The target is a leucine rich repeat protein from Slackia heliotrinireducens.

Target sequence: MAPDRKPDIASADPQERELAARDDSLSADALRKASFDADADVRCTVANNPNTPIDALERLARDEDPDVREDAALRSELSARTLTELAADNHYSVRCAVAQNPNTPPEALRLLCDDEDPYVRLYVASHENTPIDVLKRLALSFDAHVRRTAEATLDTVLRAE

Starting binder sequence: MRPLTPRDIRRELREAADRAKRRERRDLRGLAAVRRRLARRAARQSPSGFLVAVVEIFARRVLRRLGRWFARRRAWRRAR

Here is the predicted structure of the unmutated complex.
Amino acid sequence: MAPDRKPDIASADPQERELAARDDSLSADALRKASFDADADVRCTVANNPNTPIDALERLARDEDPDVREDAALRSELSARTLTELAADNHYSVRCAVAQNPNTPPEALRLLCDDEDPYVRLYVASHENTPIDVLKRLALSFDAHVRRTAEATLDTVLRAE
Amino acid sequence: MRPLTPRDIRRELREAADRAKRRERRDLRGLAAVRRRLARRAARQSPSGFLVAVVEIFARRVLRRLGRWFARRRAWRRAR
């Protein structure tokens, strides 16, 4: 079911709105409006749209749906303050997204290095902003993947100095 | 062939999920094939196992999101 016409952002069908929200030519105002869509998949699509304005992304980072927050957390445009707030998110997938974000500040990575979720710790171990003392601690981890990853990151960081 | 990145992994898994949505099928064989291909490539490239872990965690998230998407689609159709 792929109609010949362009998907309509105002459609009653949430699947059609989701497809329409992918359009890279949508205006900032259209994306702001779509960031309030009732359907979480539409809001996730807005969080992934390259043209979505920063004010909408910051709001989506506080969305009720953890999938929406996760997608927003991956955006490099998010502020350091918001990334630090998301480091305490209740959902592990959001915390994983924060640990993956290239702009996540060292302060947030310190909060995440002792995370209960091993994948969060693994991402912290691979992050270039992770403080050297934290990397040294992760290199002593009981988790072999975390340990080896932290060692590789330390090698990279120490060679650059 | 250029190195695989976490961004590449996320993109390819999402595209496979989007293909499943367009077909409106719960047959996930295409997604599973992409997952396996990415895992093999990640294993060759990542001496720490990091990229293999990235493939696994995102594949799990994509499957969860697809399940929710199909459920919301069914609910919408019933409400019409």

Every structure and every effect on binding described here comes from computational prediction, not from measurement.

Trial 1 makes two mutations in the binder's third helix, R68H and R73V. R68 forms salt bridges with the target's D65 and D67, while R73 pairs with its D13 and both packs against and hydrogen-bonds to its Q15. The variant ranks far lower than the starting design, which remains the template for further mutations. No reliable complex is predicted. Losing positive charge opposite acidic residues is a plausible cause, though the two mutations cannot be judged separately.

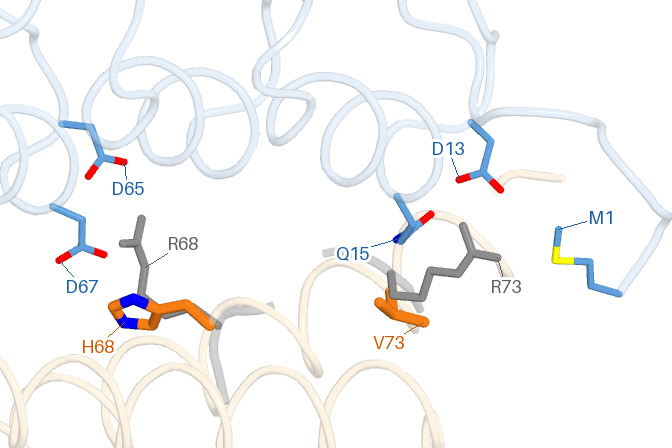
R68H and R73V near target M1, D13, Q15, D65 and D67, with old side chains in gray, new ones in orange and target residues in blue. Only one of the repeated predictions is pictured each time, with dashes for its possible hydrogen bonds; the text counts only contacts that most of the models share.

Trial 2 tries V54L, also in the third helix, where the valine rests against the target's Y123. The result is a far poorer predicted binder, with no dependable placement on the target. Leucine is just as nonpolar but reaches farther and branches differently, so the space beside the ring may suit only a compact side chain.

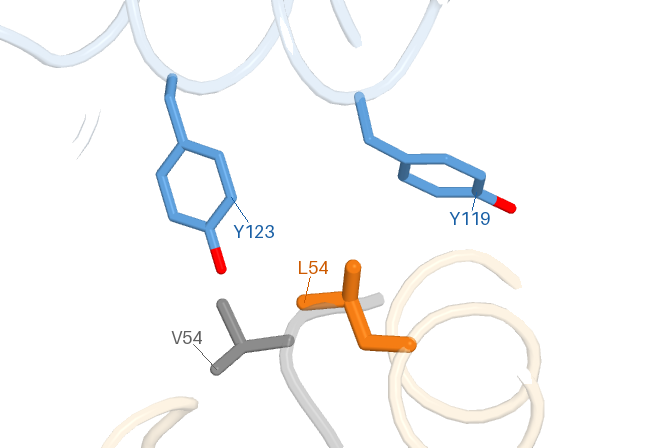
V54L beside target Y119 and Y123.

In trial 3, R72Y replaces a third-helix arginine that makes a salt bridge with the target's D41. This design ranks far worse, and its binding mode is uncertain. Tyrosine cannot offset the aspartate's charge, and its rigid ring may also fit poorly where a flexible chain lay.

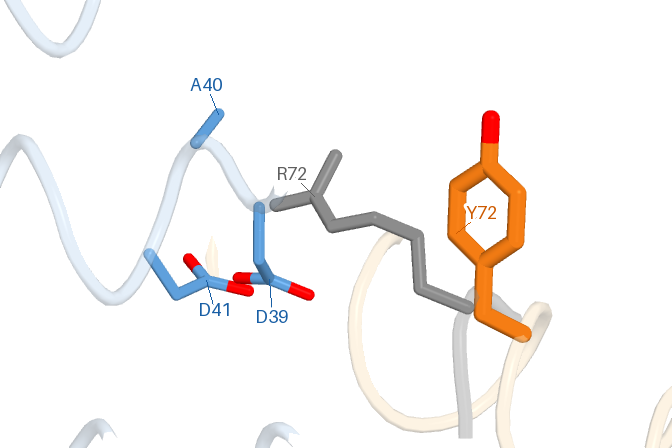
R72Y, laid onto the template's pose, near target D39, A40 and D41.

Trial 4 makes R73Y alone, changing the arginine that engages the target's D13 and Q15. It ranks far lower, with no convincing complex. Tyrosine can pack and hydrogen-bond but cannot form a salt bridge, which suggests that the template depends on the charge pairing with D13.

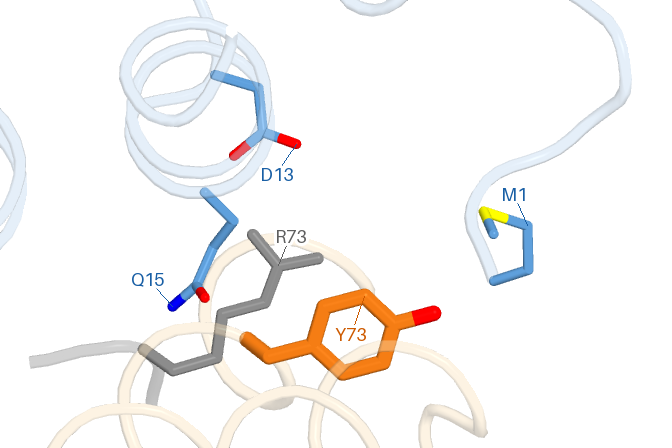
R73Y near target M1, D13 and Q15.

Trial 5 combines V54L with R73E, altering the binder's contact with target Y123 and its contacts with target D13 and Q15. The pair gives a far poorer predicted binder that finds no settled position. Glutamate would be expected to repel D13, but V54L has this effect by itself, so the cost of reversing the charge is unknown.

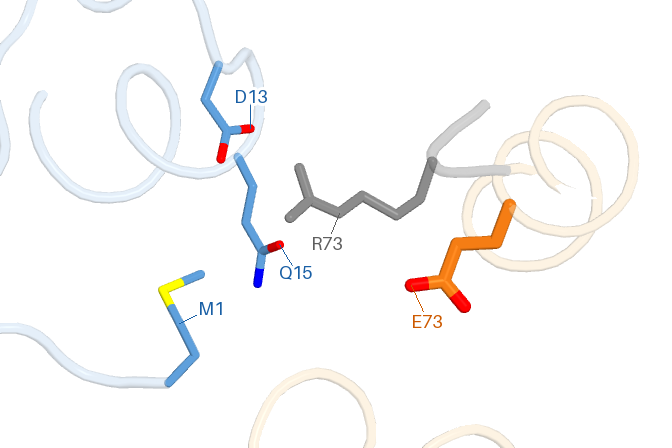
R73E, laid onto the template's pose, near target M1, D13 and Q15.

Trial 6 introduces A53L in the third helix, where alanine touches the target's Y119. The design ranks better and becomes the template. Leucine packs against the target's L122 and H145 instead, while binder R65 loses a hydrogen bond to the backbone of target D67. The longer side chain probably covers surface that alanine cannot reach. The same residue thus has opposite effects at neighboring positions 53 and 54, likely because the available room differs.

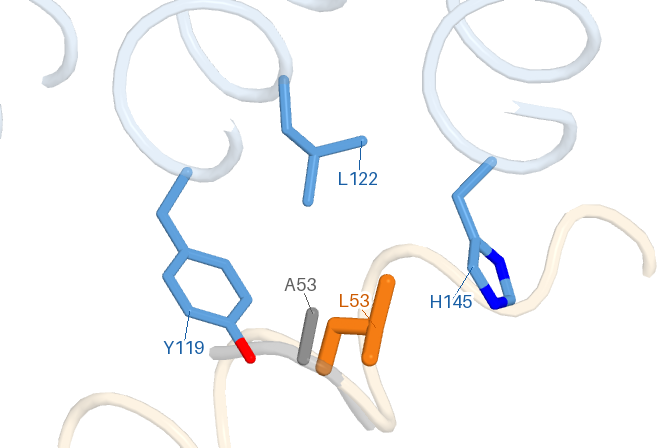
A53L among target Y119, L122 and H145.

Trial 7 pairs S48W with R64T. The binder's S48, in a loop, lies against the target's R148, and R64, in the third helix, forms a salt bridge with the target's D67. The variant ranks far worse, and no trustworthy complex emerges. Tryptophan may crowd the loop, threonine gives up a charge pair, and either could be responsible.

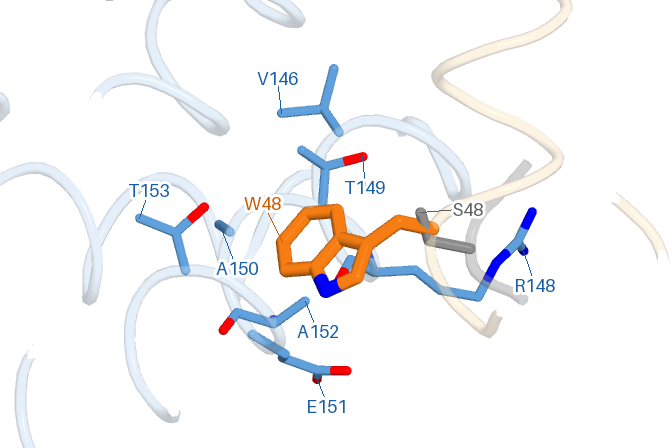
S48W, laid onto the template's pose, beside the target stretch from V146 to T153, including R148.

Trial 8 makes D18L in the first helix and I57Q in the third. D18 packs against the target's R22 and forms a salt bridge with it, while I57 lies on the target's Y119 and Y123. This is a better predicted binder, and both mutations enter the template. L18 keeps the packing on R22 without the charge pair, and Q57 stays against Y119 while hydrogen-bonding to Y123. Elsewhere, binder R14 gains a salt bridge with target D71, R65 recovers its bond to the target backbone, and R68 loses target D65. Glutamine may suit the polar edge of a tyrosine, and removing aspartate may help against an acidic surface, but neither mutation is tested alone.

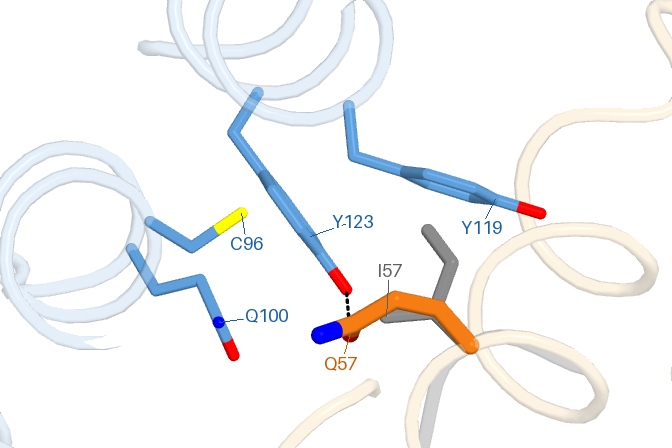
I57Q with target C96, Q100, Y119 and Y123.

Trial 9 brings in P6L and S48N. P6, in the first helix, has no consistent contact with the target, and S48 hydrogen-bonds through its backbone to the target's R148. The design ranks higher, and both mutations are carried forward. The new contacts are faint: L6 grazes target Q100 and Y123, and N48 brushes target H145, R148 and A152. Binder R61 trades packing on target E70 for a salt bridge with D67 and a hydrogen bond to S93, and R68 regains target D65. The benefit may come from a small shift in how the binder sits, and it cannot be assigned to either mutation.

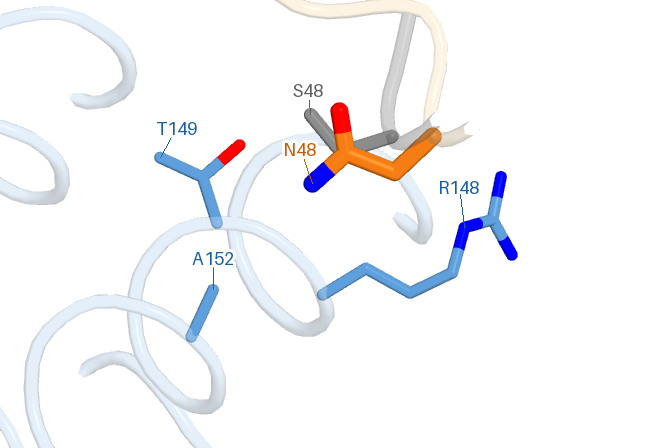
S48N near target R148, T149 and A152.

Trial 10 applies L6P and R73Y to this template. L6 lightly touches the target's Q100 and Y123, and R73 still engages its D13 and Q15. The variant ranks lower. Proline again lacks steady contact, while Y73 preserves the packing and hydrogen bond with Q15 but loses the salt bridge to D13. That loss fits trial 4, although the reversal at position 6 may contribute. A complex now survives R73Y, perhaps because the rest of the interface has improved.

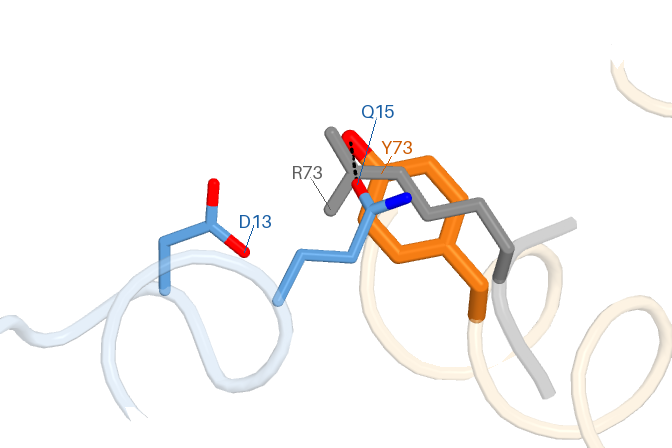
R73Y beside target D13 and Q15.

Trial 11 makes two conservative mutations, R10K and E24D. R10, in the first helix, packs against the target's L74 and hydrogen-bonds to its Q100, while E24, in a loop, only skims its Q15. The outcome is a poorer predicted binder. K10 keeps the hydrogen bond but leaves L74, D24 has no regular contact, and binder R61 stops packing on target S93. Arginine's broad, flat tip may cover L74 better than lysine can, though E24D could share the cost.

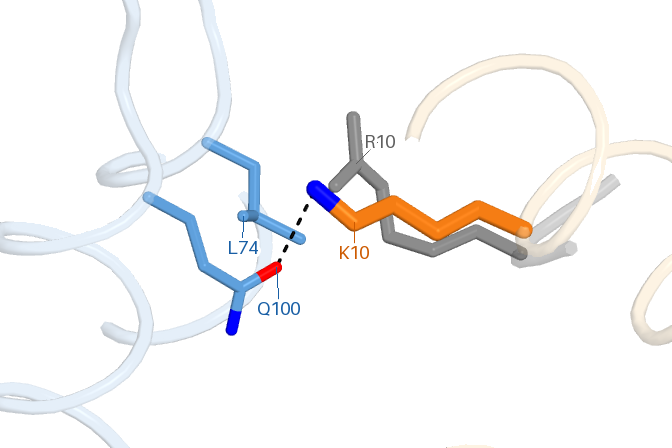
R10K near target L74 and Q100.

Trial 12 tests R61Q with R72K, both in the third helix. R61 forms salt bridges with the target's D67 and E70 and also packs on and hydrogen-bonds to its S93, while R72 pairs with its D41. The design ranks about level with the template, which is kept. Q61 makes only a hydrogen bond to E70, and K72 pairs with target D39 as well as D41. Set beside R72Y, this suggests that position 72 needs a positive charge more than arginine itself. R61 may be less important than its contacts imply, or a gain at 72 may mask a loss at 61.

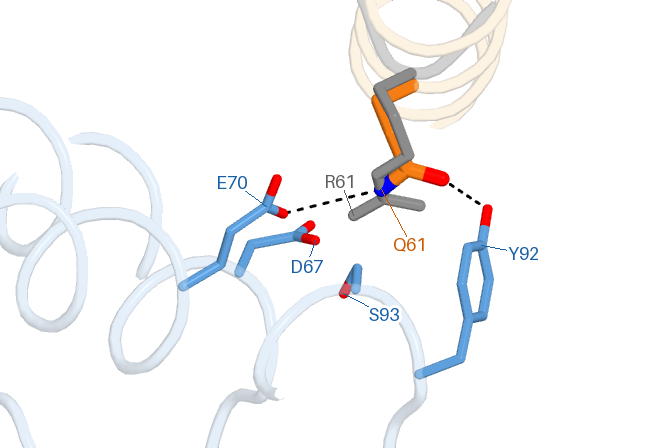
R61Q among target D67, E70, Y92 and S93.

Trial 13 is R65F, at a third-helix arginine that lies against the target's D67 and forms salt bridges with its E70 and D71. The ranking is far worse. Phenylalanine still packs on D67, but the charge pairs are gone. Binder R61 picks up target D71 while leaving S93, and R68 loses target D65. A nonpolar ring probably leaves this acidic cluster poorly compensated, even with R61 shifting toward it.

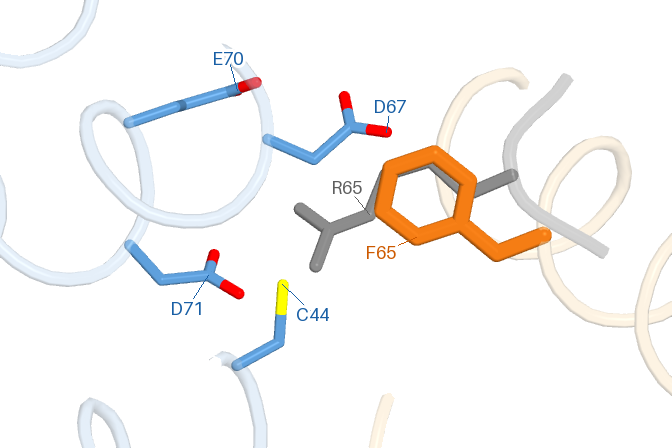
R65F near target C44, D67, E70 and D71.

Trial 14 makes F58R, at a third-helix position with no steady target contact in the template. The ranking is essentially unchanged, and the mutation is not adopted. R58 forms a salt bridge with target E70, but binder R14 and R68 lose theirs with target D71 and D65, among other shifts. The added charge seems to redistribute interactions without a net gain.

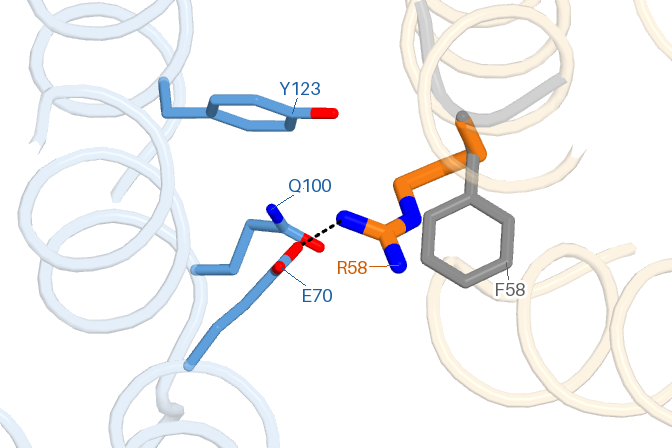
F58R near target E70, Q100 and Y123.

Trial 15 tries V62T, another third-helix residue without a regular partner on the target. It is neither a better nor a poorer predicted binder, so the template stands. Threonine also stays clear of the target, although contacts of binder R14 and R61 shift. A swap of similar size away from the contact surface probably has little to disturb.

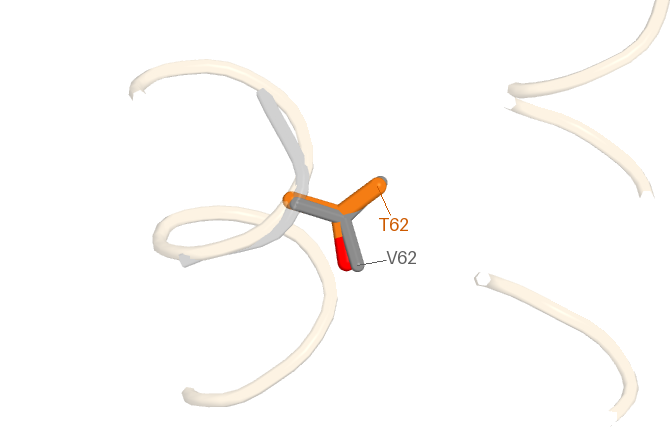
V62T, with no target residue close enough to be drawn.

Trial 16 changes the first helix with R10L and K21Y. R10 contacts the target's L74 and Q100, and K21 forms a salt bridge with its E18. This variant ranks far lower. L10 hardly reaches L74 and loses the hydrogen bond, while Y21 exchanges the charge pair for packing on target Q15 and L19. Binder R61 also loses target D67. The new packing apparently cannot replace the polar contacts, though the share of each mutation is unknown.

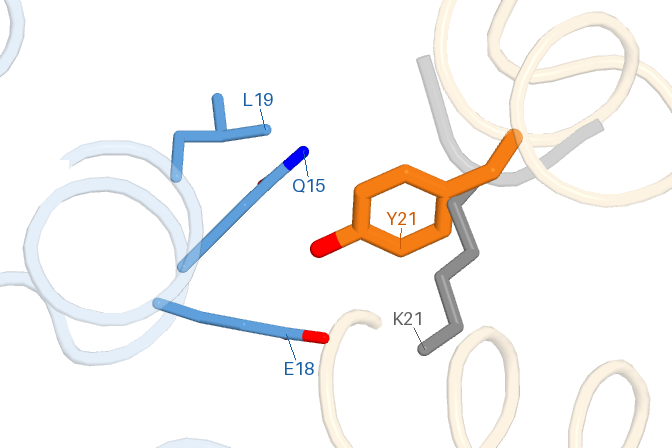
K21Y beside target Q15, E18 and L19.

Trial 17 makes E24N, at the loop residue that skims the target's Q15. The design ranks much the same, and the template is retained. Asparagine touches Q15 just as lightly, with some reshuffling of contacts along the third helix. The negative charge at this peripheral position appears to matter little.

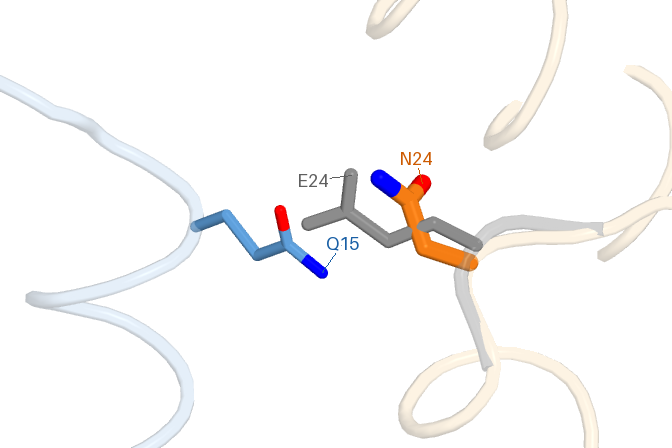
E24N near target Q15.

The best design overall is the template from trial 9. It carries P6L, D18L, S48N, A53L and I57Q, ranks far higher than the starting design, and has a confidently predicted interface.

Final binder sequence: MRPLTLRDIRRELREAALRAKRRERRDLRGLAAVRRRLARRAARQSPNGFLVLVVEQFARRVLRRLGRWFARRRAWRRAR

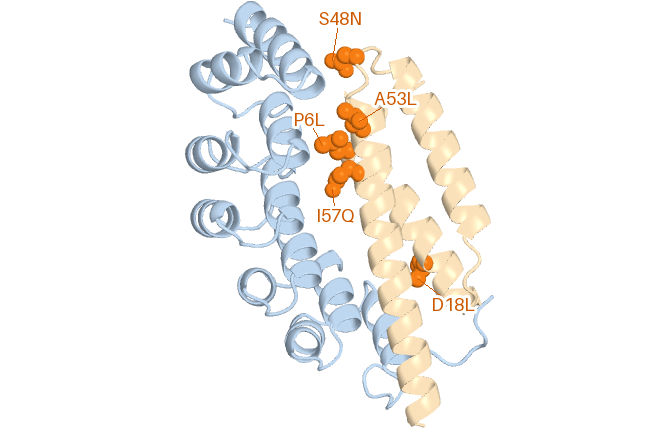
The whole final complex, with the target in pale blue, the binder in pale orange and side chains that differ from the start as orange spheres.

The predictions favor a binder that lays positive side chains along the target's acidic residues. The clearest cases are R65 against target E70 and D71, arginine or lysine at 72 against target D41, and R73 against target D13. Binder R64 and R68, facing target D67 and D65, and K21, facing target E18, fit this pattern but were changed only alongside other residues. The same caution applies to the apparent preference for arginine at 10, against target L74 and Q100.

Around the target's Y119, L122, Y123 and H145, the predictions favor closely matched shapes: leucine at binder position 53 and the smaller valine at 54. Glutamine at 57 and leucine at 18 are favored as a pair, as are leucine at 6 and asparagine at 48. Binder F50, W69 and W76 supply further packing but are untested, while positions 24, 58 and 62 tolerate the single mutations tried without gaining from them.

The changes to avoid, by these predictions, are aromatic replacements for the charges at 65, 72 and 73, leucine at 54, and possibly a bulky residue at 48.